Engineer: Which surface of the target does this binder cover?

Analyst: A sheet face of holo-[acyl-carrier-protein] synthase from Actinomycetes, where valines lie beside polar and charged side chains. The 63-residue minibinder lays two helices across it.

Engineer: The target sequence is: MAIRVGVDVVHISRMRRLLDQQPGLRTELFTSGERRTCGERRNGVGRLAARFAAKEAVLKAFGTGIGPRMRWIDVEIVTGALGRPSVQLYGEVAAVSARRGTQEIDVSLSHTGDVAVANAVVVTSPPDRPGEEEPSCCSS

The starting binder is: DEEEIKKEFEQMFEESFEHHWKLIKKRLGGEATEELRKEFRKAYDEEFEQFLEAFKEIMEDEQ

Predicted starting complex, target first:
């Protein structure tokens, strides 16, 4: 088992300005479910910023960041039972997760003042496939 | 202010650690060993320290 952790911070007022200036950005960064859950009102931007921080934290825990063919909506923060967040993965991000043998992903997120923060943990089990990949390349 | 926000995040991070570990134990059962918990605490504290450095720099730039 391997455990990886990611953390991120987002300025809420900066997020609000970006979303106001770029109308298509909201749909680029957030799924329709996330937008419905967080709401369209002014205090909803803090919840959206926290979810963006959570997406960043998850990708940091994978060690990839946002890569080619990955989309921000490939990481969805879903409100589960009792309001607890959970993570759903799609597309290329889901493919990376599967290759790493991901056993568990969890996030925590919060915002206070003008700052949104998230942390993420990813637990992986090595895939069975490569038992040995001893690089026989002995470079000097 | 910065110190008050820092304390709130310190509390949030500590509560989150225990919550994450509870879920990990539930899902992994016997594979959630004390060795894995120690590795988790170490990785978690390292990420929190990096966050504090970045947070401090951002707050200084905003001021």

What are your answers based on?

Analyst: Structures and binding outcomes alike are computed predictions, not measurements.

Engineer: Rate the binder mutations L36F+F51Y as positive, negative, or null for affinity.

Analyst: Strongly negative, by prediction. In the second helix, binder L36 rests on target I3, and binder F51 on target V9 and V117. The mutant cannot be placed reliably. Extra bulk or a hydroxyl among valines could be responsible, but neither mutation is isolated. The start remains the running best.

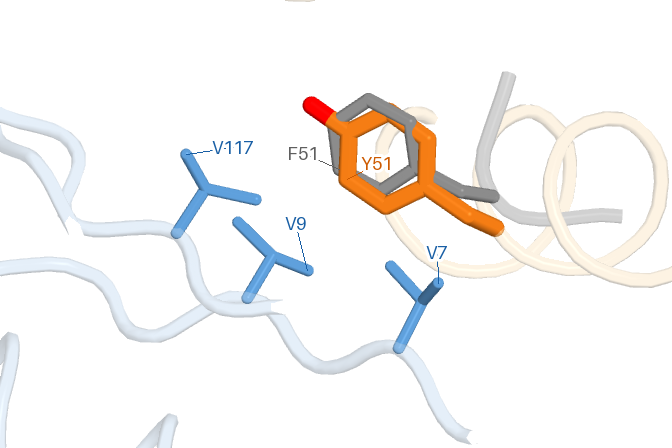
Binder F51Y is shown with the old side chain gray, the new one orange, and target V7, V9 and V117 blue. Only one of the repeated predictions is pictured each time, with dashes for its possible hydrogen bonds; the text counts only contacts that most of the models share.

Engineer: I'd welcome your opinion on whether R27N pushes affinity up or down.

Analyst: Up, in the model. In the first helix, binder R27's salt bridge to target E104 becomes a hydrogen bond, and binder L36 gains contact with target M1. A short, neutral partner may fit better here. R27N is carried forward.

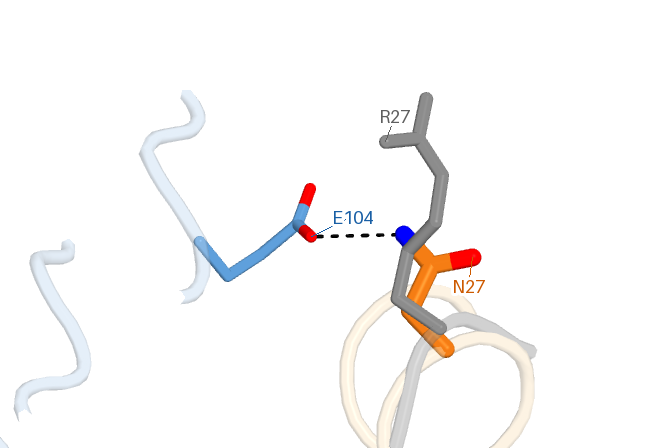
Binder R27N is shown with target E104.

Engineer: Is the F13N mutant worse at binding than the running best?

Analyst: Yes, it is predicted to be far worse. Binder F13, in the first helix, covers target V7, V117 and N119. With asparagine, no dependable binding arrangement emerges, probably because a small amide cannot cover those valines as a ring does.

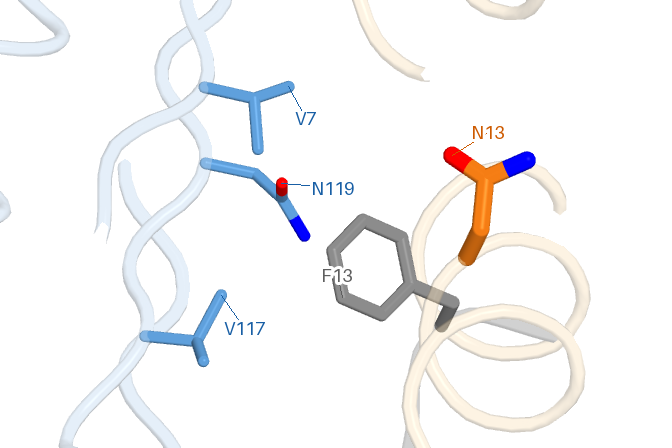
Binder F13N is shown with target V7, V117 and N119.

Engineer: How would you rate H20Q for affinity?

Analyst: Strongly negative, as computed. Binder H20 hydrogen-bonds to target D106 and N119 while touching D106, V107 and V121. Glutamine keeps both bonds but packs only against target V121, and binder Y44 loses its hold on target N119. The ring's shape seems to matter beyond its hydrogen bonds.

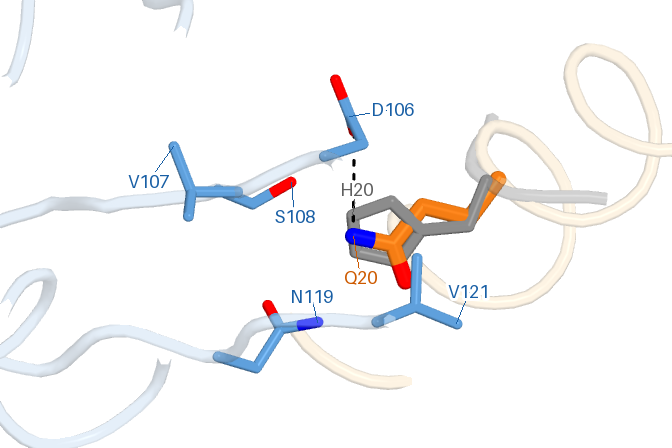
Binder H20Q is shown with target D106, V107, N119 and V121.

Engineer: Does L23D+E47K push affinity up or down?

Analyst: Far down, the prediction says. Binder L23 lies against target E104 and D106, while binder E47 runs along target V5, G6 and V7, bonding to the V7 backbone. The mutant has no convincing placement. Aspartate may be repelled by the two acids, though its effect cannot be separated from the lysine's.

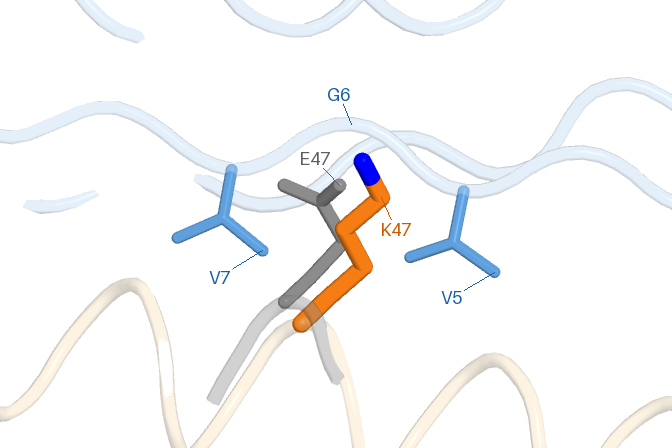
Binder E47K is shown with target V5, G6 and V7.

Engineer: Does H20E bind worse than the running best?

Analyst: Yes, much worse in the model. Without binder H20's bonds and packing around target D106 and N119, the complex becomes uncertain. Like glutamine, glutamate lacks the ring, and its charge probably also sits badly beside target D106.

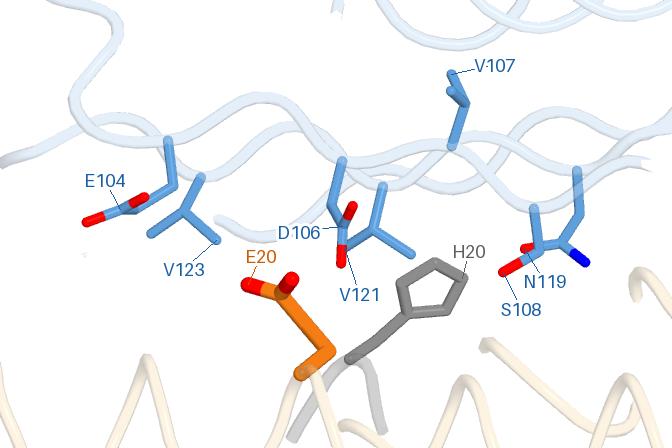
Binder H20E is shown with target D106, V107, N119 and V121.

Engineer: Is L23Y+E47Y positive, negative, or null?

Analyst: Strongly negative for predicted affinity. Tyrosines replace the leucine over target E104 and D106 and the glutamate along target V5 to V7, and the binder finds no reliable position. One or both rings may be too bulky.

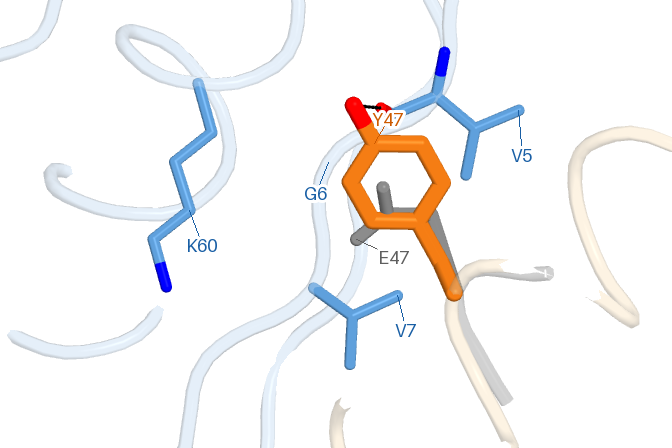
Binder E47Y is shown with target V5, G6, V7 and K60.

Engineer: Which way does I24R+L28M move affinity?

Analyst: Sharply down, as modelled. Near the end of the first helix, binder I24 touches target V123, and binder L28 touches target M1 and V123. The mutant's contacts cannot be assigned with confidence. A charge on this nonpolar patch is a plausible cause, but methionine could contribute.

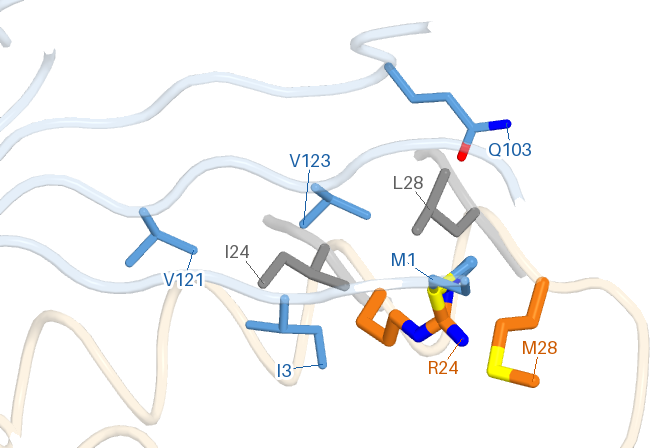
Binder I24R+L28M is shown with target M1, I3, Q103, V121 and V123.

Engineer: Is F9Q+L36F a worse binder than the running best?

Analyst: Yes, it is expected to be far worse. Binder F9 spans target S110, H111, T112, V115 and V117, and binder L36 meets target M1 and I3. No trustworthy complex results. Losing the broad aromatic contact could explain that, although both mutants containing L36F fare badly, so it may share the blame.

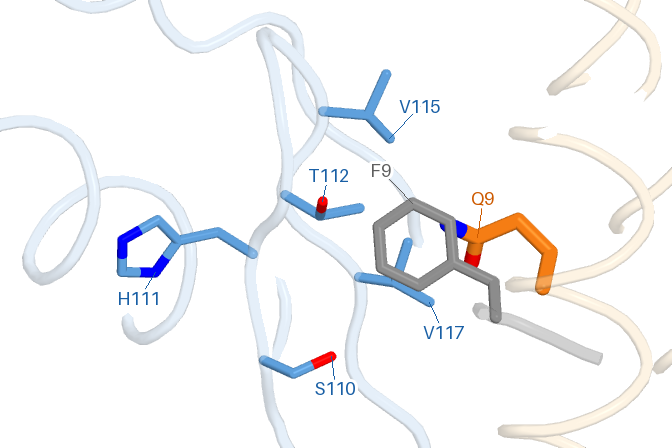
Binder F9Q is shown with target S110, H111, T112, V115 and V117.

Engineer: Rate E8H+D61E for affinity.

Analyst: Positive, by prediction. Binder E8 hydrogen-bonds to target T112, whereas histidine rests on T112 and bonds to target S110. Near the binder's other terminus, D61 has no lasting contact, but the longer glutamate forms a salt bridge with target R14. Either could supply the gain, and both join R27N in the running best.

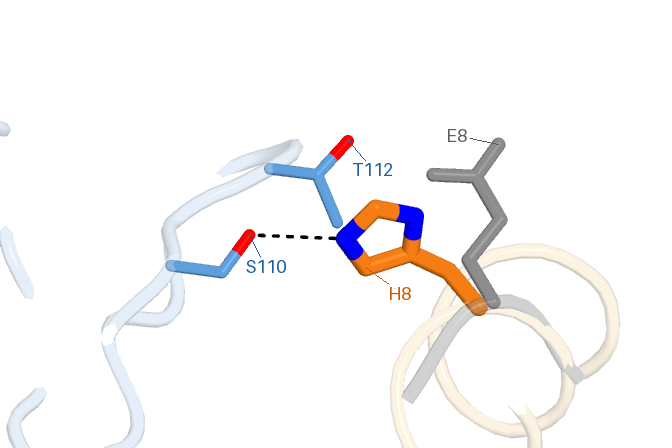
Binder E8H is shown with target S110 and T112.

Engineer: What is your view of L28F, up or down?

Analyst: Down, in computed affinity. Phenylalanine keeps the leucine's contacts with target M1 and V123 and adds Q103 and E104, while binder S16 gains a bond to target N119. These added contacts do not explain the decline, and the leucine stays.

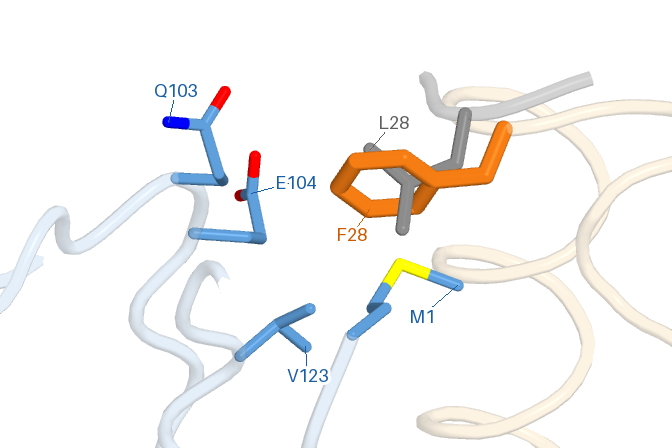
Binder L28F is shown with target M1, Q103, E104 and V123.

Engineer: Is S16P+E61R worse at binding than the running best?

Analyst: Yes, far worse, as predicted. Binder S16's hydrogen bond to target S108 gives way to simple packing, and arginine loses the bridge to target R14. Binder H8 and F9 also let go of target S110. Proline may distort the first helix, since it cannot donate a backbone hydrogen bond, but its share is not isolated.

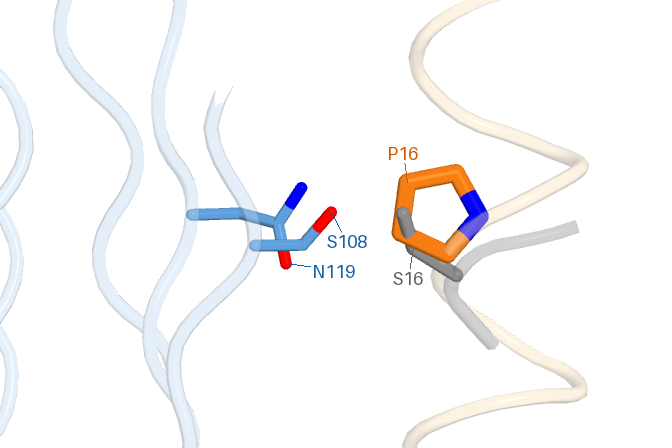
Binder S16P is shown with target S108 and N119.

Engineer: Would you call H19R+E47S positive, negative, or null?

Analyst: Positive, in the model. Binder H19 has no stable partner, whereas arginine bonds to target S108 and lies against target R84 despite their like charges. Serine still touches target V5 and V7 but gives up G6 and the backbone bond. Binder H20 gains contact with target S108, and binder E61 loses its salt bridge. Arginine's reach or serine's small size may outweigh the losses. Both are kept.

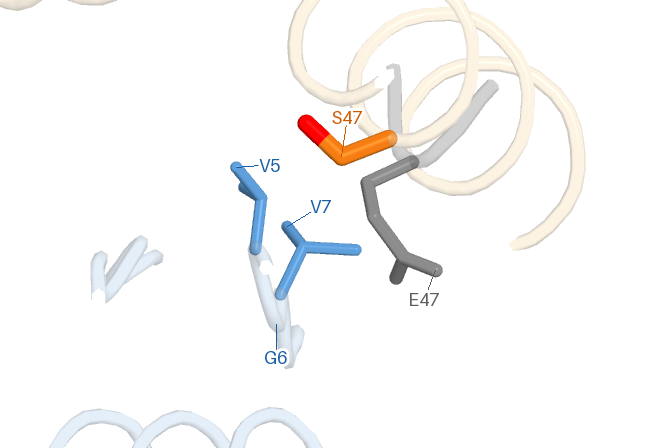
Binder E47S is shown with target V5, G6 and V7.

Engineer: Does K26R+A43M raise or lower affinity?

Analyst: It is predicted to lower it greatly. Binder position 26 has no persistent contact either way, and position 43 touches target V5 either way. Binder S16 switches from target S108 to N119, binder H20 loses target S108, and binder I24 loses target V121. Methionine may shift the helices by crowding a tight spot, though the arginine cannot be excluded.

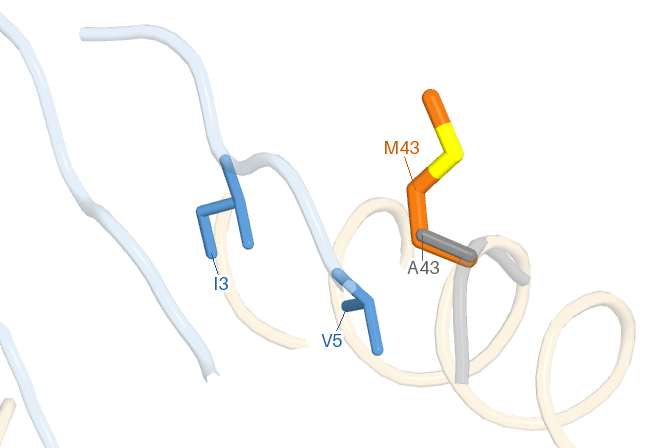
Binder A43M is shown with target I3 and V5.

Engineer: Does Y44Q bind worse than the running best?

Analyst: Yes, its modelled binding is worse. Glutamine preserves binder Y44's hydrogen bond to target N119 but loses its packing against target V5 and N119. Binder S16 and H20 also exchange bonding partners. As at binder position 20, an amide seems a poor substitute for a ring.

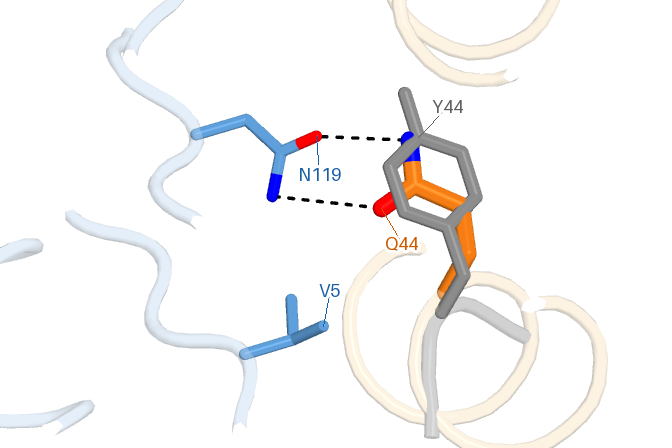
Binder Y44Q is shown with target V5 and N119.

Engineer: How do you rate L23M+L28F?

Analyst: Negative for expected affinity. Methionine keeps the contacts with target E104 and D106, and phenylalanine adds target M1 and Q103 to V123. However, binder H20, I24 and E31 lose contact with target S108, V121 and M1, respectively. L28F is also unfavorable alone, so it is the likelier cause.

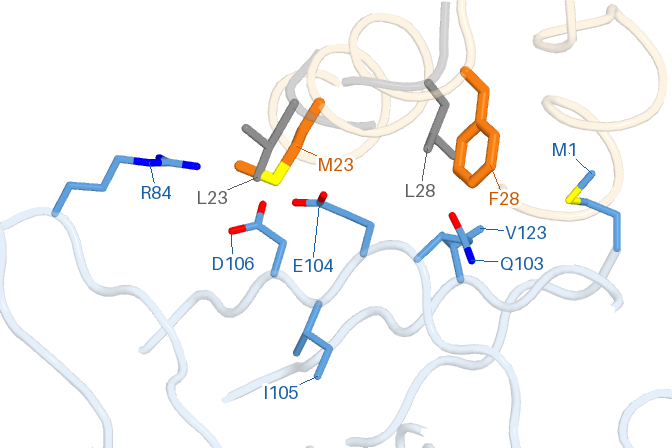
Binder L23M+L28F is shown with target M1, Q103, E104, D106 and V123.

Engineer: Which design is best overall?

Analyst: The one carrying E8H+H19R+R27N+E47S+D61E, which is predicted to bind far better than the start, with a confidently modelled interface. Its sequence is: DEEEIKKHFEQMFEESFERHWKLIKKNLGGEATEELRKEFRKAYDESFEQFLEAFKEIMEEEQ

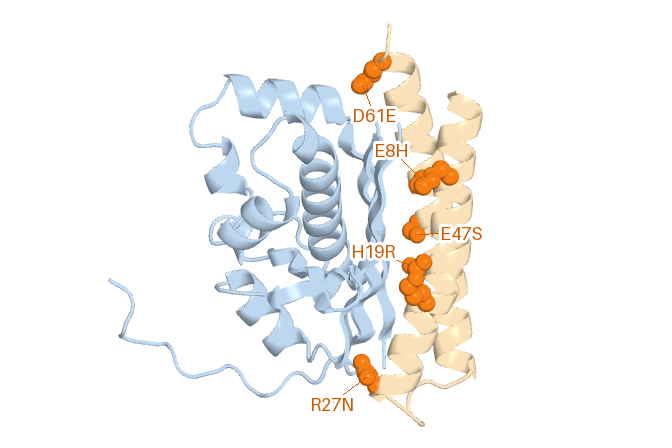
The whole final complex is shown with the target pale blue, the binder pale orange, and side chains that differ from the start as orange spheres.

Engineer: What does this target want from a binder?

Analyst: The predictions favor nonpolar cover over the sheet's valines, supplied by binder F9, F13, I24, F40 and F51, with the most direct evidence for F13. Around target D106 and N119, they favor rings that both pack and hydrogen-bond, as binder H20 and Y44 do. The polar surface suits binder N27 beside target E104 and, judging from paired mutations, binder H8 at target S110 and binder S16 and R19 at target S108.

They disfavor amides at binder positions 13, 20 and 44, an acid at 20, and phenylalanine at 28. Less directly, they suggest keeping binder positions 43 and 47 small, retaining leucine at 23 and 36, and avoiding charge at 24 or proline within the first helix.